Substitutions in a minibinder against a thioredoxin-like protein

The target is a eukaryotic thioredoxin-like protein.

Target sequence: MSYMLPHLHNGWQVDQAILSEEDRVVVIRFGHDWDPTCMKMDEVLLKIAEKVKNFAAIYVVDITQVPDFNKMYELYDPCTVMFFFRNKHIMIDLGTGNNNKINWALEDSQECIDIIETVYRGARKGRGLVISPKDYSTKYRY

Starting binder: MLTREEVERRYEEYDLLRDKIRIFMKKGKEAKAKKTYNERMAVMQELLDALGGSFIKAYLASGYFNLDYSAPNPELHAAIQRAIDEHFQ

Predicted complex (target, then binder):
Amino acid sequence: MSYMLPHLHNGWQVDQAILSEEDRVVVIRFGHDWDPTCMKMDEVLLKIAEKVKNFAAIYVVDITQVPDFNKMYELYDPCTVMFFFRNKHIMIDLGTGNNNKINWALEDSQECIDIIETVYRGARKGRGLVISPKDYSTKYRY
Amino acid sequence: MLTREEVERRYEEYDLLRDKIRIFMKKGKEAKAKKTYNERMAVMQELLDALGGSFIKAYLASGYFNLDYSAPNPELHAAIQRAIDEHFQ
Repeated sequence: MSYMLPHLHNGWQVDQAILSEEDRVVVIRFGHDWDPTCMKMDEVLLKIAEKVKNFAAIYVVDITQVPDFNKMYELYDPCTVMFFFRNKHIMIDLGTGNNNKINWALEDSQECIDIIETVYRGARKGRGLVISPKDYSTKYRY
Repeated sequence: MLTREEVERRYEEYDLLRDKIRIFMKKGKEAKAKKTYNERMAVMQELLDALGGSFIKAYLASGYFNLDYSAPNPELHAAIQRAIDEHFQ
């Protein structure tokens, strides 16, 4: 249920949420709660939120209500997930050719946990780019 | 179409507004900091419109998404200056 996840309502709140986390990955789903792809993604995010709470904080953002980042991060897909650690955008090589974001719904909870853990471990070592534990190049190229 | 001088002036304003946000937050003036943040985001949109993909590439390469209240960000500054130089070469 998308509305069960914490919402950020403006660009200031997004910036403050990212800035406030010293030791956790900030996971943000950009899109709309009513979008079918976002619904699929949010179902997984909600299921894992308690399991990952020690190393990740999960938020959702409506890209019409908060347009501040749309041009910068090219938030034109129905669903976009991005990762931040200590005020830095953390990239992840998923094999898709776009390391800046995940622009589809991860349907498997363990795959989502593994990605977040990988981001966390790399970001704590000071890395701005991590390698996904699974290659998505044959499914998600756009 | 903005000239190089105009773009450089807007970037100086963008950087100055970060310092104002930091000062307001140190003084506990959160409402003023939020208002200044919104002004800064408007300047960012103008820089995006002027520089396009060069600005996006520079900003993403720096890795910084959020406001840096502790100190100037020399990596971002250098990346944005390169984007300006590339755009106007």

All structures here are modeled, and every effect on binding is a computed estimate that no experiment has tested.

1. The first variant puts valine in place of Ile56 and histidine in place of Tyr59, both in the binder's third helix, where they rest against the target's Met72. What is the predicted verdict on binding? Indifferent, with no real change. Both new residues still reach Met72, which may be why the pair is tolerated. The starting design remains the running best.

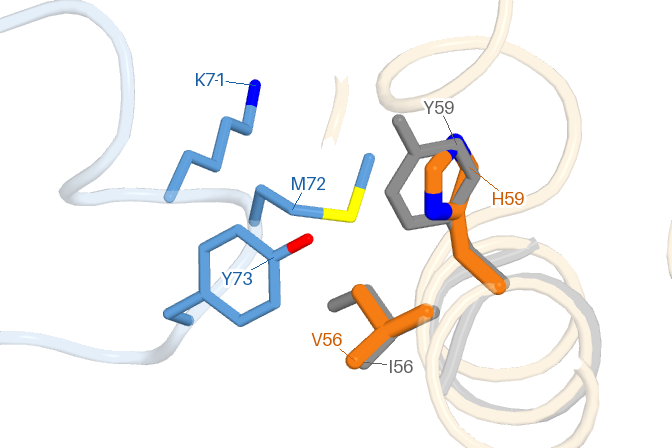
Valine and histidine in place of binder Ile56 and Tyr59 near target Lys71, Met72 and Tyr73, with old side chains gray, new ones orange and target residues blue. Each close-up shows one of several predicted models, with close polar atoms joined by dashes; some don't hold up in repeat predictions, and the text doesn't count them.

2. Binder Asp49, in the second helix, forms a salt bridge with target Lys71, while the binder's loop residue Tyr69 hydrogen-bonds to target Gln16 and lies against Leu19. Are glutamine in place of Asp49 and glycine in place of Tyr69 predicted to strengthen or weaken binding? They are predicted to weaken it and are dropped. Neither new residue holds a steady contact. Losing the charge pair or the ring could each be responsible.

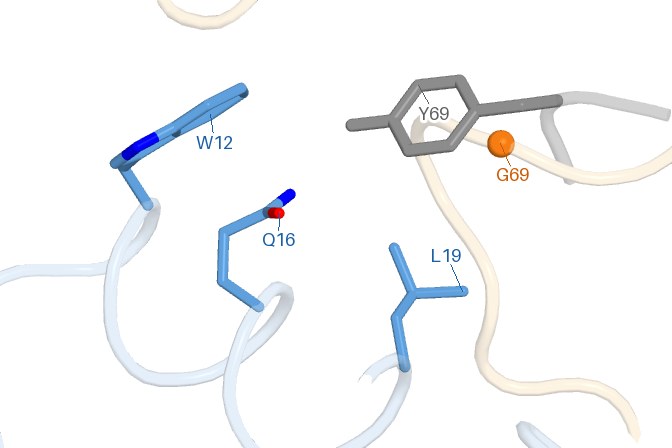
Glycine in place of binder Tyr69, with target Trp12, Gln16 and Leu19.

3. Ala33, in the binder's second helix, sits against target Trp12. Is methionine in place of Ala33 expected to enhance or reduce affinity? It is expected to reduce it sharply. The variant cannot be placed on the target with confidence, so its contacts are unknown. A long side chain probably needs room that the tryptophan ring occupies, and alanine stays.

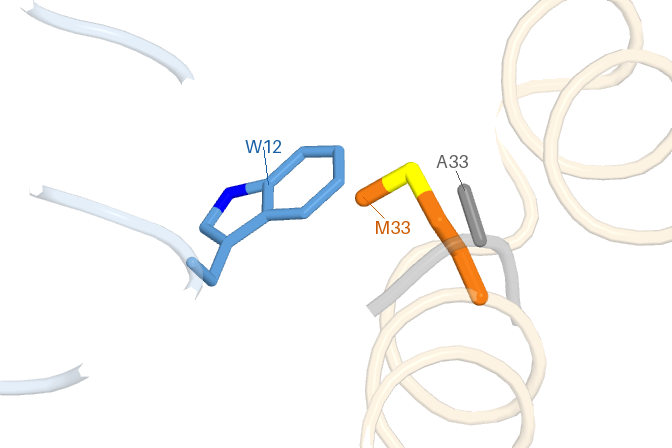
Methionine in place of binder Ala33, with target Trp12.

4. In the binder's loop, Phe65 touches target Val14, Ile18, Phe69, Tyr73 and Phe84, and Tyr69 meets Gln16 and Leu19. What is the modeled verdict on leucine in place of Phe65 with phenylalanine in place of Tyr69? Favorable: predicted binding is stronger, and this becomes the running best. Leu65 keeps Ile18 and Phe84 and now meets Asn87 and Lys88. The binder's new Phe69 retains Leu19 but has no hydroxyl to bond with Gln16. Leucine may settle more easily into this nonpolar patch, though neither substitution can be credited alone.

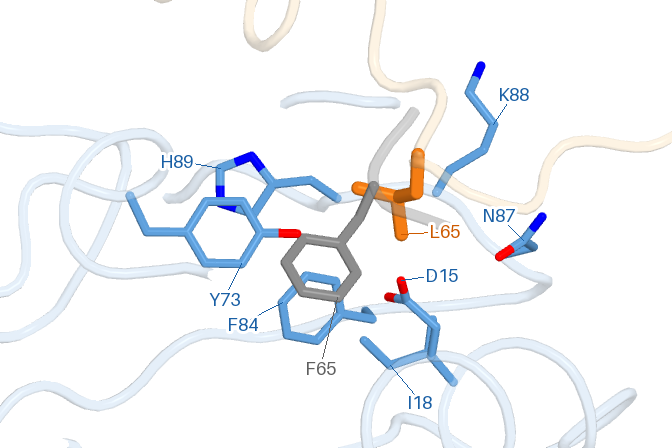
Leucine in place of binder Phe65, with target residues including Ile18, Phe84, Asn87 and Lys88.

5. The binder's Leu65 now nestles among target Ile18, Phe84, Asn87 and Lys88. Is glutamate in place of Leu65 predicted to strengthen or weaken binding? It is predicted to weaken it greatly, so leucine is retained. Glu65 only grazes Asn87, and binder Leu67 loses its backbone hydrogen bond to that residue. A carboxylate is costly to strip of water, which likely keeps it away from Ile18 and Phe84.

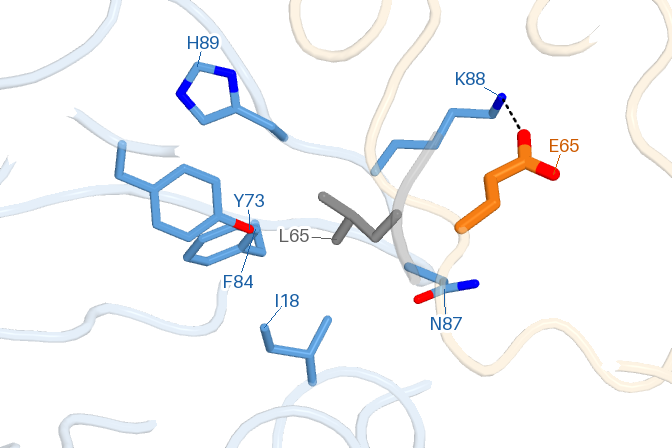
Glutamate in place of binder Leu65, with target residues including Ile18, Phe84, Asn87 and Lys88.

6. The next variant has asparagine in place of Ala33, the second-helix residue facing target Trp12. Is this expected to be affinity-enhancing or affinity-reducing? It is expected to be strongly reducing and is set aside. Asn33 still touches Trp12, but binder Met41 loses target Phe69. Together with the methionine result, this suggests a tight space in which extra bulk, polar or not, displaces the helix.

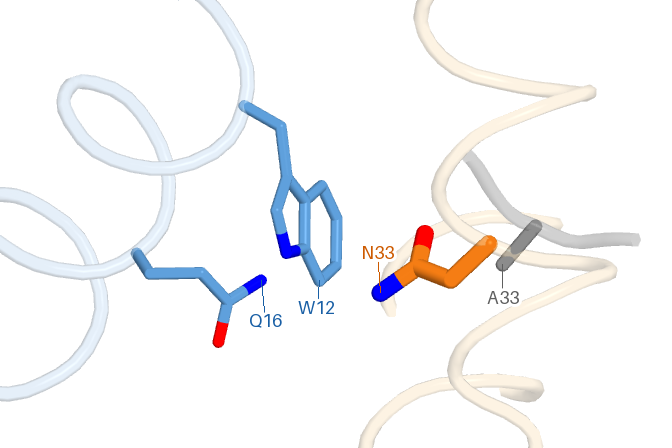
Asparagine in place of binder Ala33, with target Trp12 and Gln16.

7. One helical turn from Ala33 and its Trp12 contact, binder Tyr37 lies against target Gly11, Trp12 and Asp15, hydrogen-bonding to the Gly11 backbone and to Asp15. What is the computed verdict on glycine in place of Ala33 with lysine in place of Tyr37? Very unfavorable: predicted binding is far weaker, no reliable bound arrangement emerges, and the running best stands. Glycine tends to loosen helices, and lysine lacks tyrosine's ring and hydroxyl, so either could be the cause.

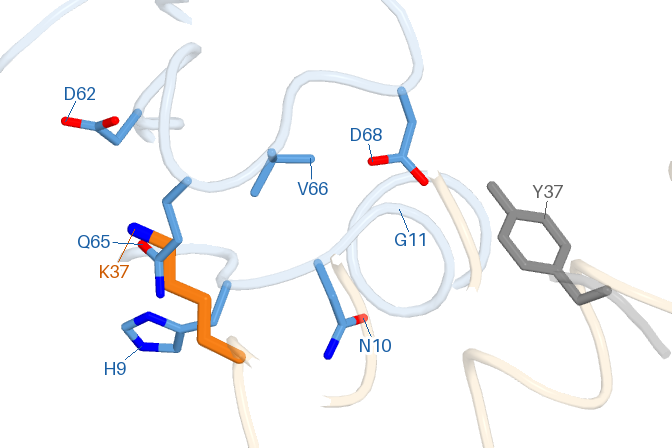
Lysine in place of binder Tyr37, with the variant overlaid on the earlier design's pose near target Asn10, Gly11 and Asp68.

8. Leu60, in the binder's third helix, touches target Tyr73, and Gly63 in the following loop forms a backbone-to-backbone hydrogen bond with target His89. Are glutamate in place of Leu60 and asparagine in place of Gly63 predicted to strengthen or weaken binding? They are predicted to strengthen it, and both enter the running best. Glu60 just brushes target Asn100, while the backbone of Asn63 bonds to Lys88. Polar side chains may suit this edge of the site, but the contacts do not show which substitution helps.

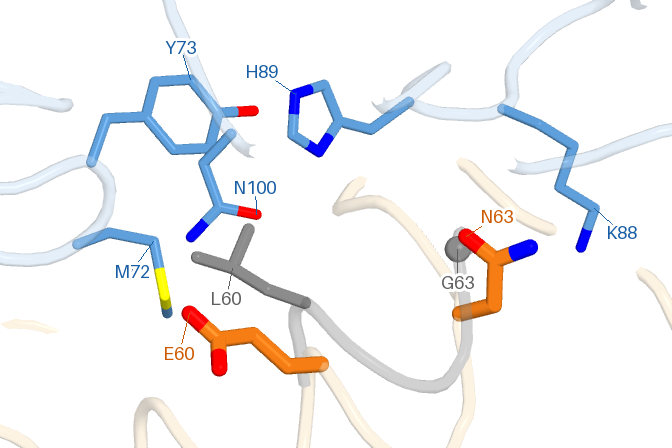
Glutamate and asparagine in place of binder Leu60 and Gly63, with target Met72, Tyr73, Lys88, His89 and Asn100.

9. Binder Leu48, in the second helix, rests on target Met72, and the loop's Leu67 touches target Asp15 while its backbone bonds to Asn87. Are lysine in place of Leu48 and isoleucine in place of Leu67 expected to raise or lower affinity? They are expected to lower it steeply and are discarded. The modeled complex is too uncertain to read for contacts. A charge beside Met72 could be harmful, as could isoleucine's branching close to the loop backbone.

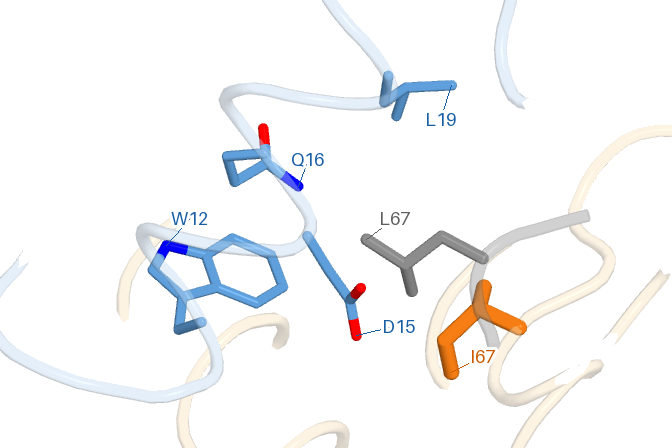
Isoleucine in place of binder Leu67, with the variant overlaid on the earlier design's pose near target Trp12, Asp15, Gln16 and Leu19.

10. Met25 reaches from the binder's first helix to target Trp12. What is the predicted verdict on glutamate in place of Met25? Unfavorable, with much weaker binding, so methionine stays. Glu25 still touches Trp12 and adds a hydrogen bond to target Gln16, but binder Leu65 loses Lys88 and binder Asn66 loses its bond to Asp15. The new bond apparently cannot repay the cost of setting a charge against the tryptophan and disturbing the loop.

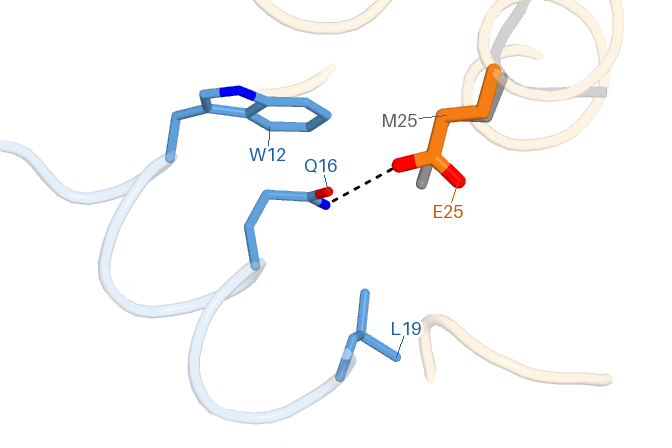
Glutamate in place of binder Met25, with target Trp12, Gln16 and Leu19.

11. Thr36, in the binder's second helix, has no lasting contact with the target. Is isoleucine in place of Thr36 predicted to strengthen or weaken binding? It is predicted to strengthen it, giving a new running best. Ile36 also stays clear of the target, yet binder Glu30 now meets Trp12, and binder Asn63 leans on Lys88 and bonds to the His89 backbone. The effect seems indirect, perhaps because isoleucine favors a helix more than threonine does and steadies the segment carrying Ala33 and Tyr37.

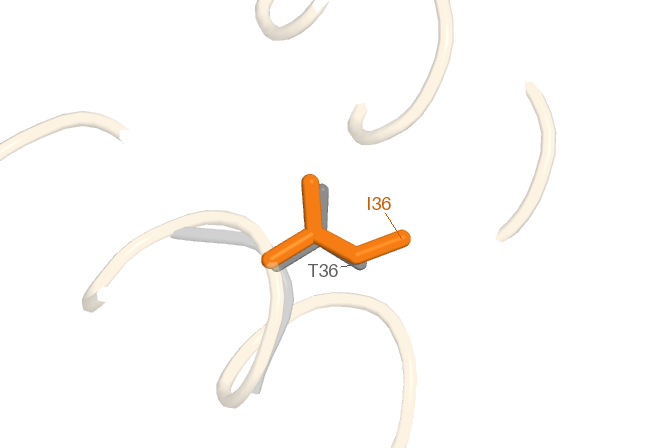
Isoleucine in place of binder Thr36, with no target residue near enough to be drawn.

12. In the running best, second-helix Leu48 touches target Lys71 as well as Met72. Is lysine in place of Leu48, on its own, expected to enhance or reduce affinity? It is expected to reduce it severely and is not kept. No trustworthy placement is found. The lysine probably brings a positive charge near Lys71 and covers Met72 poorly. It could account for the loss in variant 9 by itself, leaving the effect of isoleucine at position 67 unresolved.

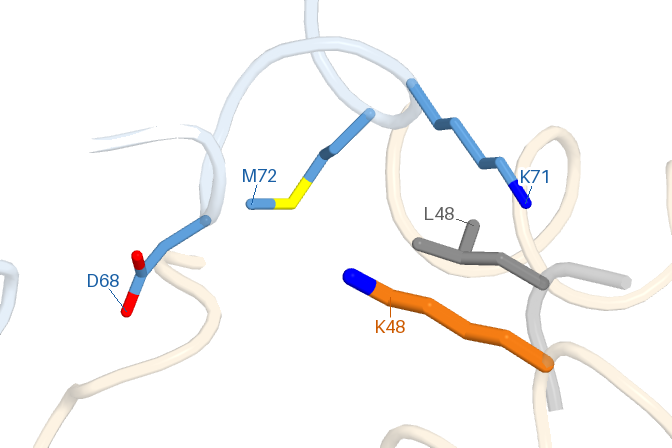
Lysine in place of binder Leu48, with target Asp68, Lys71 and Met72.

13. Lys34, in the binder's second helix, lies along target Trp12. What is the modeled verdict on arginine in place of Lys34? Unfavorable: predicted binding is weaker, and lysine remains. Arg34 keeps both the positive charge and the Trp12 contact, so the contacts do not explain the loss.

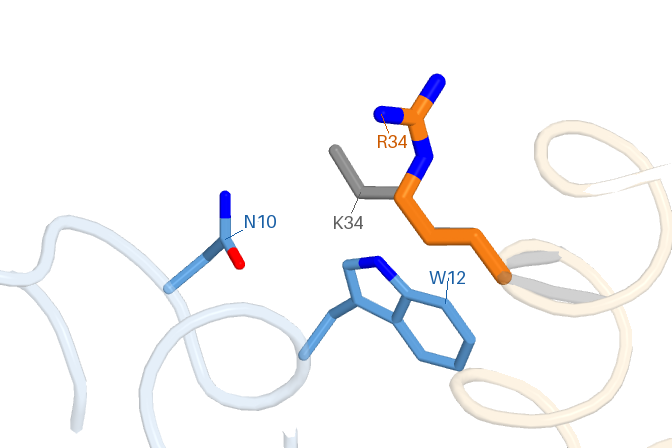
Arginine in place of binder Lys34, with target Asn10 and Trp12.

14. The binder's loop residue Leu67 now touches target Asp15, Gln16 and Leu19, with its backbone bonded to Asn87. Is lysine in place of Leu67 predicted to strengthen or weaken binding? It is predicted to weaken it by a wide margin, and the running best is unchanged. Lys67 keeps Leu19 but leaves Asp15 and Gln16 for Arg86 and Asn87. Its backbone bond disappears, as do those from binder Glu60 to Asn100 and Asn63 to Lys88. Compact, nonpolar leucine likely holds the loop in position.

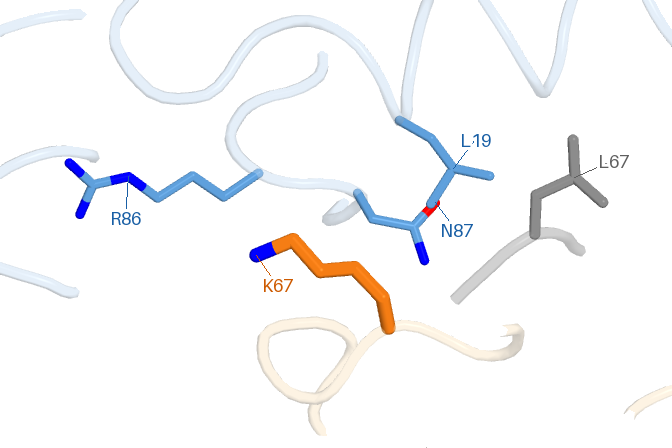
Lysine in place of binder Leu67, with the old binder overlaid on the new pose near target Leu19, Arg86 and Asn87.

15. This variant has phenylalanine in place of Leu48, the second-helix residue against target Lys71 and Met72. Is it expected to be affinity-enhancing or affinity-reducing? It is expected to be heavily reducing, so leucine stays. Phe48 touches only Lys71, while binder Phe55 loses Met72 and binder Met41 loses target Phe69. Since lysine also fares badly here, the position seems to need leucine's shape as well as its nonpolar character.

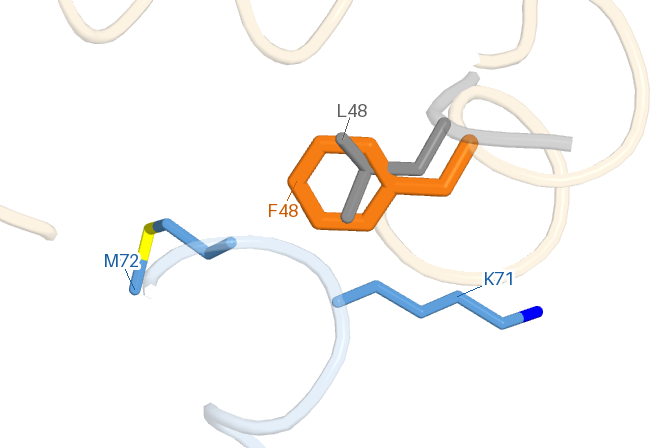
Phenylalanine in place of binder Leu48, with target Lys71 and Met72.

16. Ile56, in the binder's third helix, now touches target Met72 and Glu74. What is the computed verdict on valine in place of Ile56 alone? Unfavorable: predicted binding is weaker, and isoleucine is kept. Val56 holds Met72 but no longer reaches Glu74, and binder Leu67 loses Gln16. The shorter side chain may matter more than in variant 1, where there was no Glu74 contact to lose, although the histidine in that variant clouds the comparison.

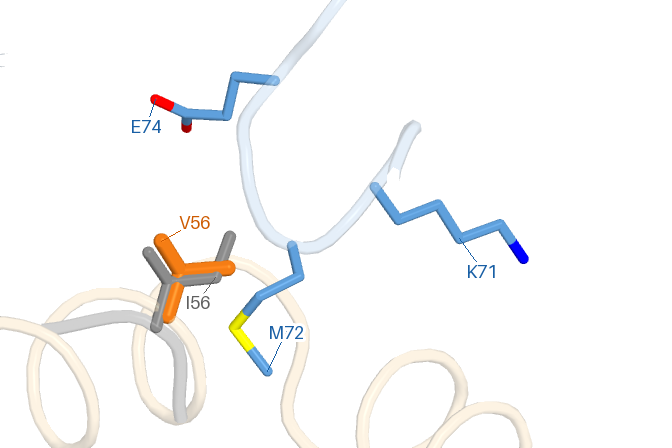
Valine in place of binder Ile56, with target Lys71, Met72 and Glu74.

The best design overall is variant 11, which is predicted to bind far better than the start and has a confidently modeled interface. It carries Ile36, Glu60, Asn63, Leu65 and Phe69.

Final binder: MLTREEVERRYEEYDLLRDKIRIFMKKGKEAKAKKIYNERMAVMQELLDALGGSFIKAYEASNYLNLDFSAPNPELHAAIQRAIDEHFQ

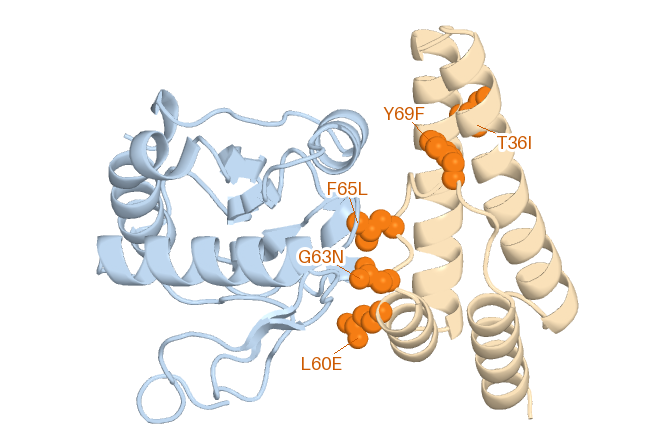
The whole final complex, with the target pale blue, the binder pale orange and side chains that differ from the start as orange spheres.

Around target Trp12, the predictions favor nonpolar methionine at binder position 25, small alanine at 33 and lysine over arginine at 34, with Tyr37 bonding to Gly11 and Asp15. Around target Met72, they favor leucine at 48 and isoleucine at 56, supported by binder Phe55, Tyr59 and the salt bridge from Asp49 to target Lys71. In the binder's loop they favor leucine at 65, against target Phe84, and at 67, against Leu19, with backbone bonds to Asn87 and Lys88. The polar pair Glu60 and Asn63 suits the edge, and isoleucine at 36 appears to help without touching the target. The choices to avoid, on these predictions, are extra bulk at 33 or 48 and charged side chains at 25, 48, 65 or 67.